Reading the interface of an antibody with a ChsH2 OB-fold protein

The target is a ChsH2 C-terminal OB-fold domain-containing protein from Bacillales. Its site consists mainly of loops, flanked by short stretches of strand. The binder is an antibody Fv, numbered sequentially along each chain. The structures and binding outcomes here are all predictions, with no measured affinities behind them.

Target sequence: MKVYQCAHCEYASVSSKYRCPSCGTGSLQEQEVSSKGSVYSYTDIHIAPAEFAHLAPYTVVLVQLDEAKVKVTVRMNSEVSIGDAVDLDHVENGAYVYTK

Starting design: VH: EVQLQQSGAELVKAGASVKLSCPASGLTSTISFSHWVKQRPEQGLEWIGRINTKNGDTKFDPKFQGKATITADTSSNTAYLQLSSLTSEDTAVYYCARIDSDYFNYWGQGTTLTVSS VL: DIQMTQSSSSFSVSLGDRVTITCKATEDIDYAVAWYQQKPGSAPRLLISGASSLQTGVPSRFSGSGSGKDYTLSITSLQTEDVATYYCQQLYSIILTFGGGTKLEIK

Here is the predicted structure of the unmutated complex.
């Protein structure tokens, strides 16, 4: 999994940023990290926007990665609890799909 | 809470090398950055460089290229500063420091290096 | 490299004074400035991050301001424990640099 890692501190983001919000540097670097993490929070989706309606019901999960100080928004199709160990299963239409 | 416990004072002869250590505790990720800062007696702070402790990537102030080498041991969460070809100009206190969510908010206690003739 | 210049290396001050320390960068650093306090024999202590954000536990008599290339640390009603050396630092660049420091001394 690719993240944008601050060149000076542990801050990381899944999206490119102009500056690190932690230390103000203009240097963020792409870095490969493990996709393994733990469930931080989640929301069950029963009625999705039209373009995703065929995927409902599903769960939107915020995953805290083990290797980097970043939370990733992912989809899961199974029941989850906060603190569950999870990992990337596949990428579908640009979305990360995670499983236990 | 991050804690930085630097190695003890060093007295080393000119022309030799020295390796200073900065073990860290309380880290919350395997990707971390260790920075080194020099302060000569009665003088200001100078940033030497830093290492990404996961992949070993370093950046240095050009003034320290060829003088300083920064390494890390991920298994012990320890960063190292090695100084070569020591002269009296290298007599200083050396700090390790880290940025944890908000600028350099964690500093080691400093290691005093004295270079004798 | 971005250089940071503190206009004065020392100030003679009295208790209760308002003190202003300035720092000028050679390039726009977009608020990526920290201010540190250092007392003899101790590591620097972070006072202000992001040009104006006061660190937890730092007295409210300390404040930071500025933009672009010009930044300021202010101390209102100077106390005995504020006698120290103060450094600015830019973190905008991949090469980090400190100002030369400003030492406060009691008259």
């Amino acid at each position: 999994m690719k993240v944008y890692q601050c060149a000076h501190c542990e801050y990381a983001s899944v999206s490119s940023k102009y500056r690190c919000p932690s230390c103000g540097t203009g240097s963020l670097q792409e870095q490969e990290v493990s996709s393994k993490g733990s469930v931080y929070s989640y929301t069950d989706i029963h009625i999705a926007p039209a373009e995703f309606a065929h995927l409902a019901p599903y769960t939107v999960v915020l995953v805290q990665l083990d290797e980097a100080k970043v939370k990733v928004t992912v989809r899961m199709n199974s029941e989850v609890s906060i603190g569950d160990a999870v990992d990337l299963d596949h990428v579908e239409n640009g979305a990360y799909v995670y499983t236990k | 809470e991050v804690q930085l416990q630097q190695s003890g004072a060093e007295l080393v002869k000119a022309g030799a090398s020295v390796k200073l250590s900065c073990p860290a505790s309380g880290l919350t990720s395997t990707i971390s950055f260790s920075h080194w800062v020099k302060q000569r007696p009665e003088q200001g702070l100078e940033w030497i460089g830093r290492i990404n402790t996961k992949n070993g990537d370093t950046k240095f102030d050009p003034k320290f290229q060829g003088k300083a080498t920064i390494t890390a041991d991920t298994s012990s969460n320890t960063a190292y500063l090695q100084l070569s070809s020591l002269t009296s100009e290298d007599t200083a206190v050396y700090y390790c420091a880290r940025i944890d969510s908000d600028y350099f908010n964690y500093w080691g206690q400093g290691t005093t290096l004295t270079v004798s003739s | 490299d971005i250089q940071m210049t503190q206009s004065s290396s020392s100030f003679s001050v009295s208790l209760g004074d308002r003190v202003t320390i300035t720092c000028k960068a050679t390039e726009d650093i977009d608020y990526a400035v920290a201010w540190y306090q250092q007392k003899p024999g101790s590591a620097p202590r972070l006072l202000i991050s992001g040009a104006s954000s006061l660190q937890t536990g730092v007295p409210s008599r300390f404040s930071g301001s500025g933009s672009g290339k010009d930044y300021t640390l202010s101390i209102t009603s100077l106390q005995t424990e504020d006698v120290a050396t103060y450094y600015c630092q830019q973190l905008y660049s991949i090469i980090l640099t400190f100002g030369g420091g400003t030492k406060l001394e009691i008259k």

Binder residues are labelled heavy or light. Initially, the heavy chain meets the target's Ala7 to Glu10 loop and reaches Glu67 and Lys69, the light chain lies along target Tyr18, Arg19 and Gly24 to Gly26, and both touch target His8.

The first trial combines heavy Ile31Phe and light Tyr92Trp, which together improve predicted affinity. Heavy Ile31 touches target Gln5 and shares a backbone hydrogen bond with Glu67; phenylalanine instead lies against Asp66 through Lys69. At light 92, tryptophan gives up tyrosine's hydrogen bond to target Tyr18 but rests against Tyr18, Arg19, Thr25 and Gly26, keeping the backbone bonds and adding one to Ser27. Broader rings plausibly cover these loops better, although heavy Lys54 loses its salt bridge to target Glu67. Both mutations are carried forward.

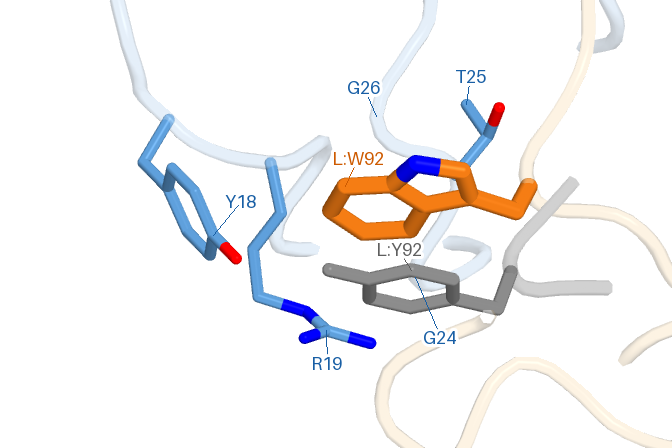
Light Tyr92Trp beside target Tyr18, Arg19 and Gly24 to Gly26, with the old side chain gray, the new one orange and the target blue. Dashes in these pictures mark polar contacts in a single prediction; the text goes by what most predictions agree on, which may be fewer bonds.

If heavy Ser29Arg and light Tyr31Arg are made next, binding is probably weakened. Heavy 29 trades a hydrogen bond to target Glu10 for a salt bridge, but also brings its positive charge close to target Lys69, and heavy Phe31 loses touch with Asp66. Light 31 only grazes target Arg19 either way. Repulsion may outweigh the new salt bridge, and the pair is dropped.

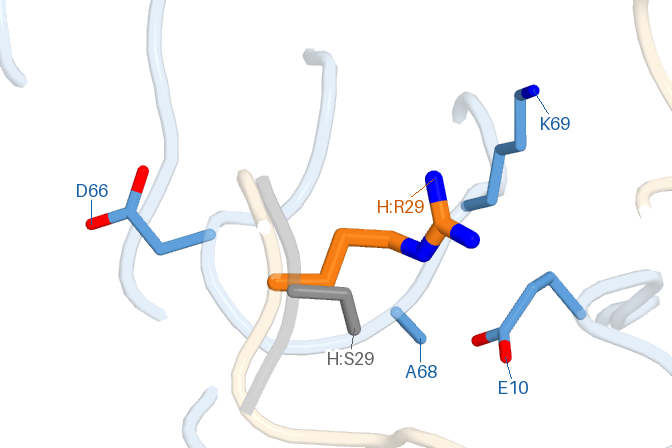
Heavy Ser29Arg near target Glu10, Asp66, Ala68 and Lys69, with the old binder laid onto the new pose.

Should heavy Ile99Arg be adopted, the target is expected to be held far more weakly. Isoleucine, in CDR-H3, sits against target His8 and Cys9, and with arginine no reliable bound arrangement emerges. A long, charged side chain probably cannot fit a spot that suits a compact hydrophobic one. Isoleucine stays.

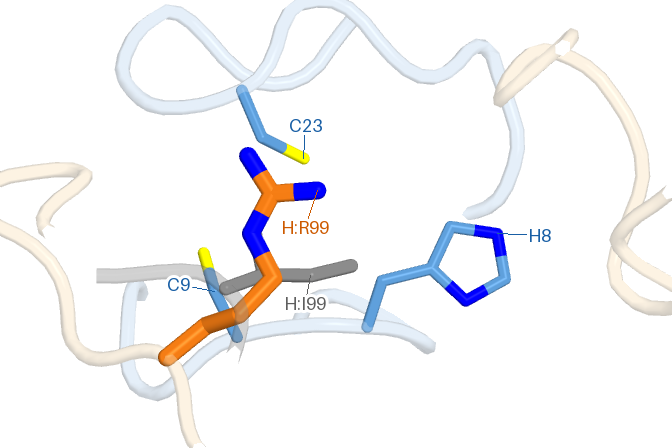
Heavy Ile99Arg beside target His8, Cys9 and Cys23.

The variant with heavy Arg50Lys and light Ala32Glu is predicted to bind much worse. Heavy Arg50 hydrogen-bonds to the backbone of target Ala7, while light Ala32 just brushes Arg19 and Gly24. Lysine keeps the charge but may not reach that backbone, and glutamate may be too large for alanine's space. The variant cannot be placed with confidence, so either could be responsible, and neither is kept.

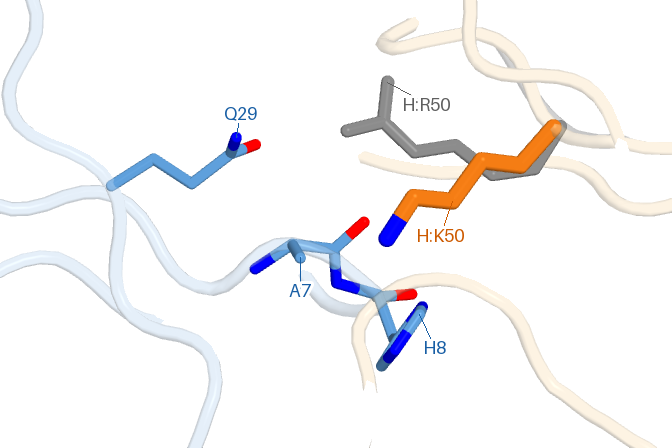
Heavy Arg50Lys near target Ala7, His8 and Gln29, with the variant laid onto the earlier design's pose.

With heavy Phe31Thr and light Leu96Gly, the modelled binder appears to bind far less tightly. Heavy Phe31 covers target Asp66 through Lys69, and light Leu96 leans on His8. Both replacements remove hydrophobic surface, which could explain why no dependable complex forms, though their effects cannot be separated. The pair is discarded.

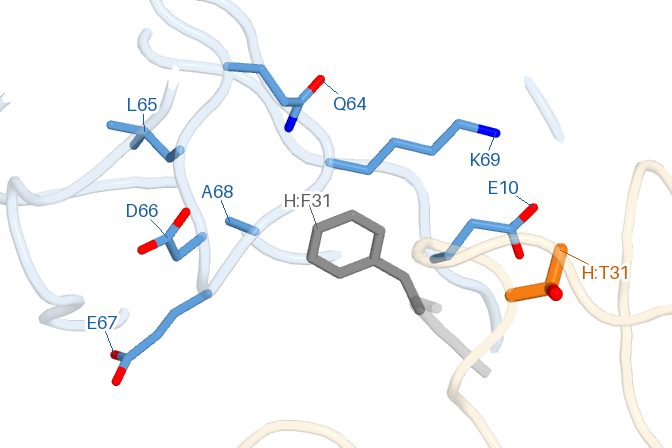
Heavy Phe31Thr beside target Glu10 and Gln64 through Lys69.

Heavy Tyr103Trp with light Trp92Tyr sharply weakens predicted affinity. Tryptophan lacks the hydroxyl with which heavy Tyr103 bonds to the backbone of target Cys23, and tyrosine offers a smaller ring to the target loop around Thr25. The variant's position is too uncertain to show which matters, and the best design so far stands.

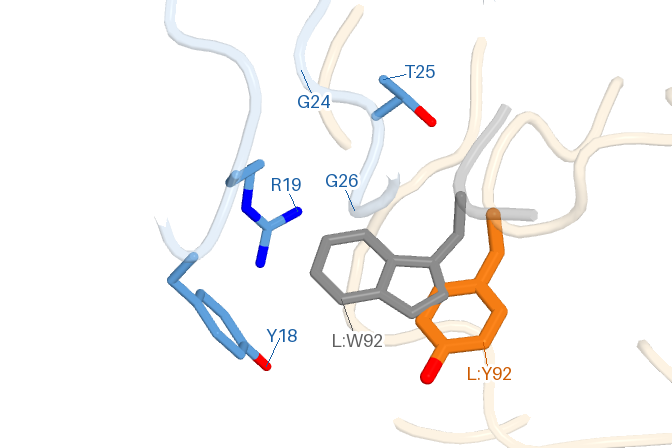
Light Trp92Tyr beside target Tyr18, Arg19 and Gly24 to Gly26.

If heavy Lys54Arg is made, binding is probably improved. Lysine and arginine at this CDR-H2 position both hydrogen-bond to the backbone of target Asp66, so the contacts do not explain the gain. Arginine joins the best design so far.

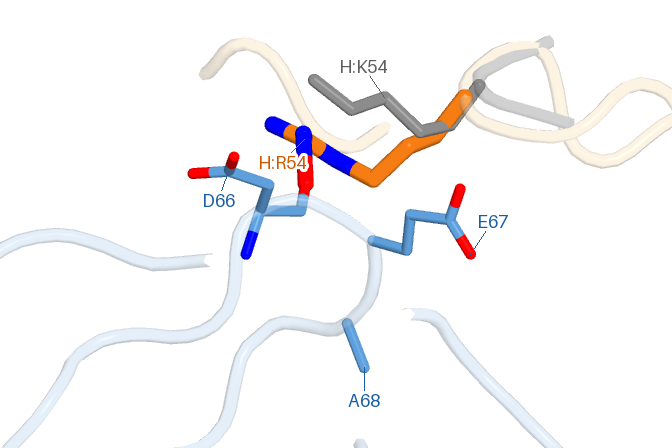
Heavy Lys54Arg near target Asp66, Glu67 and Ala68.

Should light Tyr31Pro and Leu91Glu be adopted, the predicted hold on the target is much weaker. Light Tyr31 hardly meets target Arg19, whereas light Leu91 rests against Cys23 and bonds through its backbone to Thr25. No trustworthy complex results. Proline may distort CDR-L1, or glutamate may bury a charge without a partner. Both are left behind.

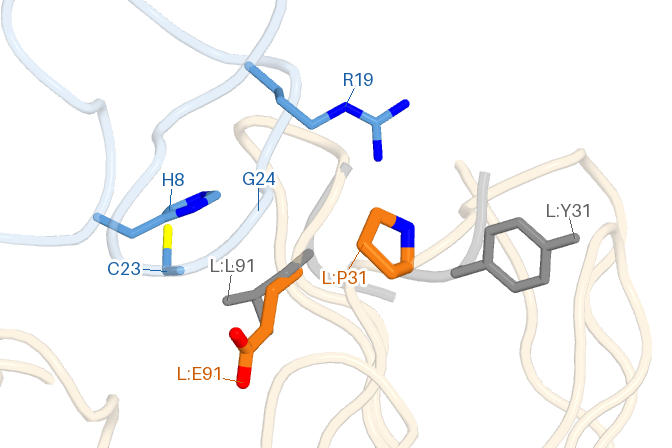
Light Leu91Glu and Tyr31Pro near target His8, Arg19, Cys23 and Gly24.

The light Trp92Phe variant is computed to bind far worse. Tryptophan's contacts with target Tyr18, Arg19, Thr25 and Gly26 all disappear, leaving only the backbone bond to Ser27. Being aromatic is apparently not enough: the larger indole ring may be what seats this part of CDR-L3 so that its backbone can bond. Tryptophan stays.

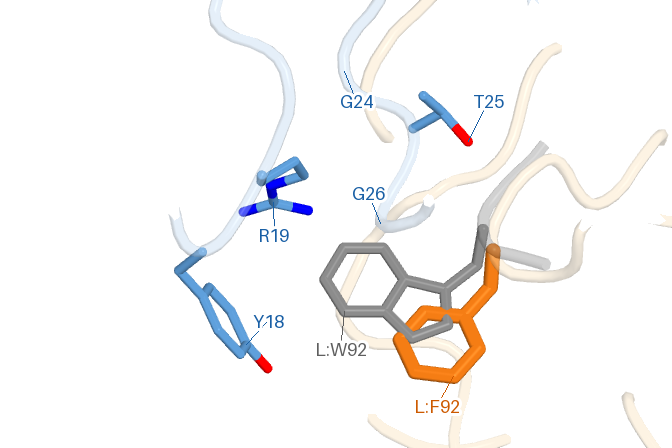
Light Trp92Phe beside target Tyr18, Arg19 and Gly24 to Gly26.

With heavy Asn52Gln and light Ile94Asp, the binder appears in the prediction to bind more tightly. Heavy Asn52 only skims target Gln5, while the longer glutamine hydrogen-bonds to Gln31. Light 94 loses its packing against target Gln29 but keeps its backbone bond to Ser27. Heavy Arg54 also gains bonds to target Gln31 and the Glu67 backbone, and heavy Ser101 to Ser22. Polar side chains seem to suit this glutamine-rich edge, though neither mutation can take sole credit. Both are carried forward.

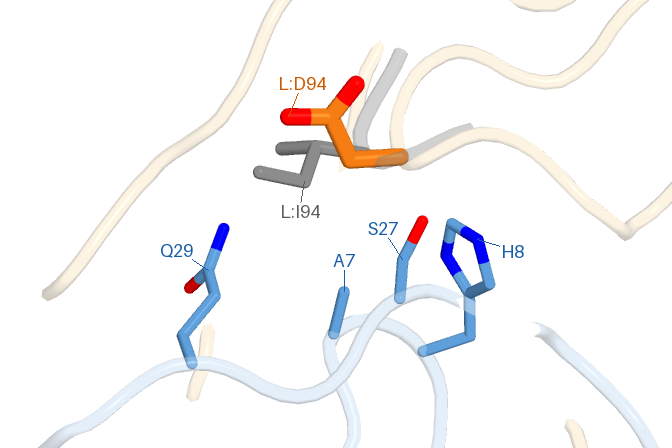
Light Ile94Asp near target Ala7, His8, Ser27 and Gln29.

Heavy Arg54His leaves predicted affinity about as it is. Histidine keeps the bond to the backbone of target Glu67 but loses arginine's packing there and its bond to Gln31. Heavy Gln52 gains a bond to target Gln5, perhaps compensating. A full positive charge seems dispensable here, but with no gain, arginine remains.

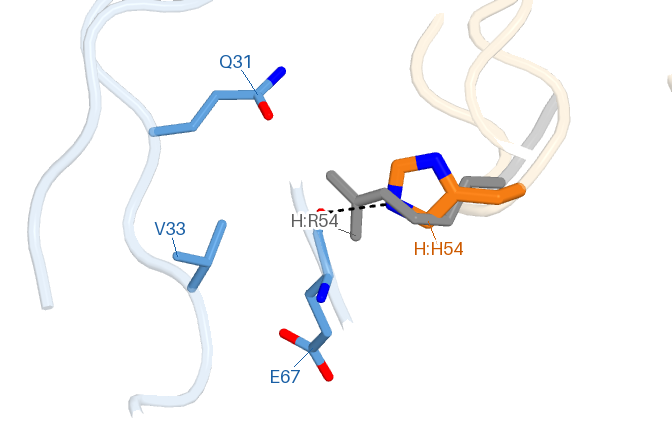
Heavy Arg54His near target Gln31, Val33 and Glu67.

If heavy Thr53Pro is made, binding is expected to improve. Neither residue makes lasting contact with the target, but the neighbours rearrange. Heavy Gln52 gains bonds to target Gln5 and the Glu67 backbone, while heavy Arg54 exchanges its bonds to Gln31 and Glu67 for one to the Asp66 backbone. Proline restricts backbone motion and may set CDR-H2 in a favourable shape. It is kept.

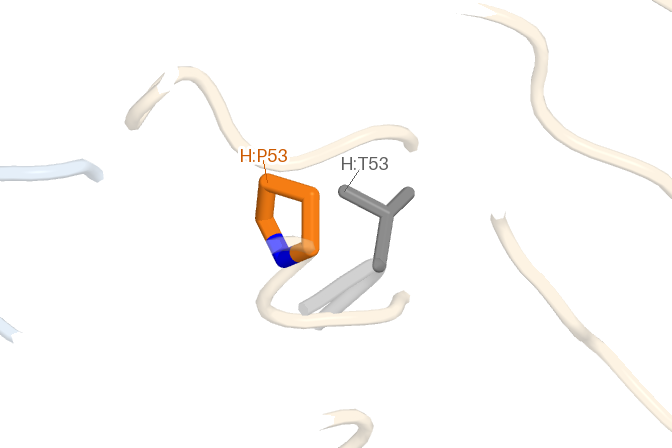
Heavy Thr53Pro, with no target residue close enough to be drawn.

Should light Trp92Tyr be adopted on its own, the target is predicted to be held more weakly. Tryptophan's broad contact and backbone bonds give way to faint contact with target Thr25 and Ser27, and light Asp94 loses its bond to Ser27. As with phenylalanine, the smaller ring seems to support the surrounding backbone bonds less well. Tryptophan is retained.

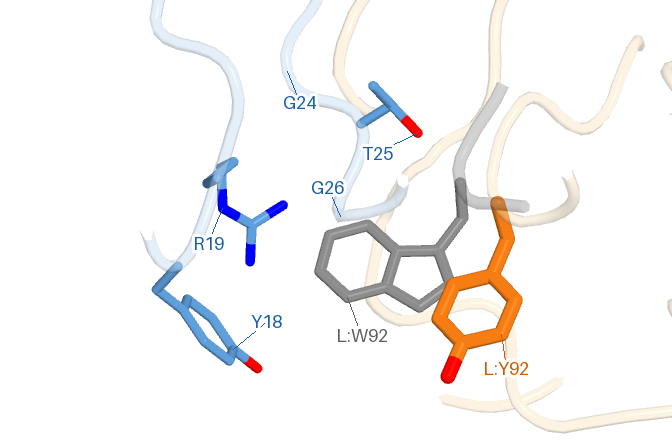
Light Trp92Tyr beside target Tyr18, Arg19 and Gly24 to Gly26.

The variant with heavy Tyr103Pro and light Leu91Met is predicted to bind about the same. Proline gives up tyrosine's packing and hydrogen bond at target Cys23. Methionine keeps the backbone bond to target Thr25 and adds contact with His8 and Cys23. Its flexible, nonpolar side chain may make up for the loss, or both changes may matter little. Neither is kept.

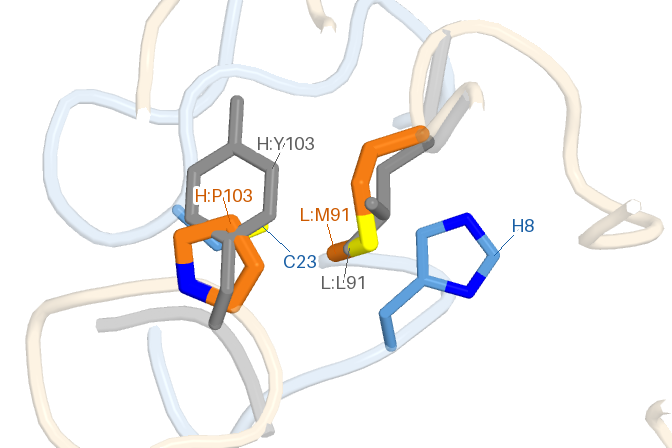
Light Leu91Met and heavy Tyr103Pro near target His8 and Cys23.

With heavy Asp100Glu and Ser101Asp, the modelled binder appears to bind about as tightly. Heavy Asp100 sits close to the similarly charged target Glu10, which glutamate only brushes, and heavy 101 scarcely meets target Ser22 in either form. Neither replacement forms a new bond, which may explain the result. The best design so far is unchanged.

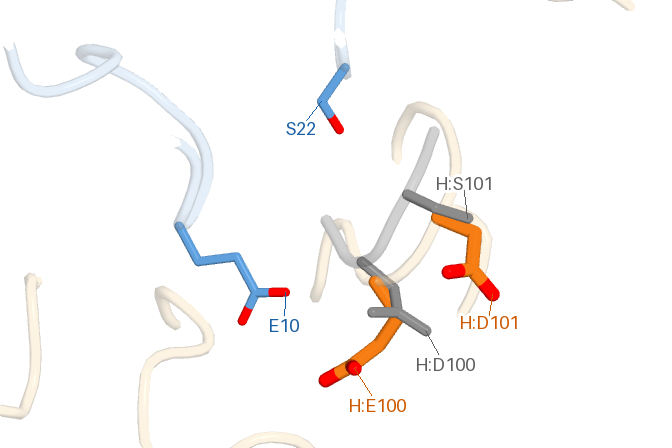
Heavy Asp100Glu and Ser101Asp near target Glu10 and Ser22.

Light Ser93Tyr leaves predicted affinity essentially unchanged. Both residues bond to target His8 through their own backbone, so the side chain probably matters little. Serine stays.

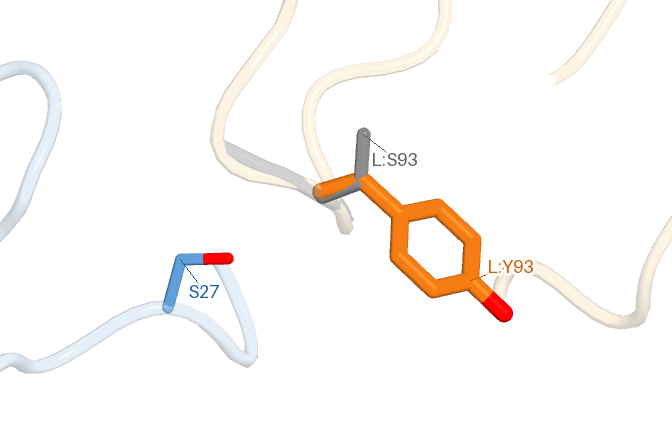
Light Ser93Tyr near target Ser27.

The best design overall carries heavy Ile31Phe, Asn52Gln, Thr53Pro and Lys54Arg, with light Tyr92Trp and Ile94Asp. Its interface is modelled with confidence, and it is predicted to bind far better than the starting design.

Final design: VH: EVQLQQSGAELVKAGASVKLSCPASGLTSTFSFSHWVKQRPEQGLEWIGRIQPRNGDTKFDPKFQGKATITADTSSNTAYLQLSSLTSEDTAVYYCARIDSDYFNYWGQGTTLTVSS VL: DIQMTQSSSSFSVSLGDRVTITCKATEDIDYAVAWYQQKPGSAPRLLISGASSLQTGVPSRFSGSGSGKDYTLSITSLQTEDVATYYCQQLWSDILTFGGGTKLEIK

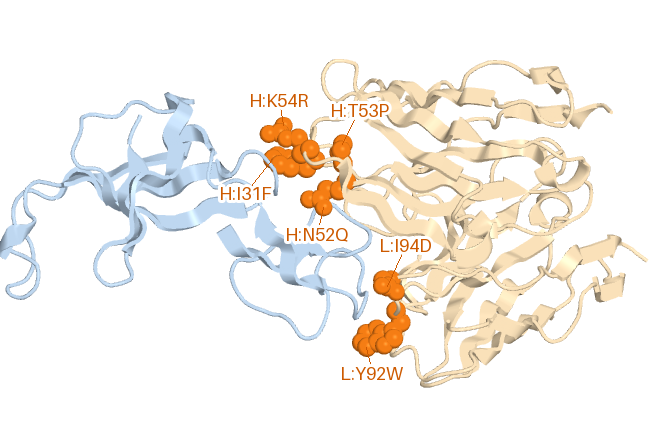
The whole final complex, with the target pale blue, the binder pale orange and the side chains that differ from the start as orange spheres.

The predictions favour tryptophan at light 92, spread across target Tyr18, Arg19, Thr25 and Gly26, and compact, hydrophobic isoleucine at heavy 99 against His8 and Cys9. Heavy Phe33, heavy His35 and light Leu96 also surround target His8, and heavy Arg50 bonds to the Ala7 backbone, though none is tested alone. For the target's Asp66 to Lys69 loop and nearby glutamines, they favour a broad ring at heavy 31 and hydrogen-bonding side chains at heavy 52 and 54, with proline between. Light Asp94, bonded to target Gln29 in the final complex, fits that polar pattern. Heavy 100, 101 and 103 and light 93 tolerate some change.

The predictions argue most clearly against a smaller ring at light 92 and arginine at heavy 99. Paired mutations give less certain warnings: avoid positive charge near target Lys69, acidic side chains at light 32 and 91, proline at light 31, lysine at heavy 50, and small side chains at heavy 31 and light 96.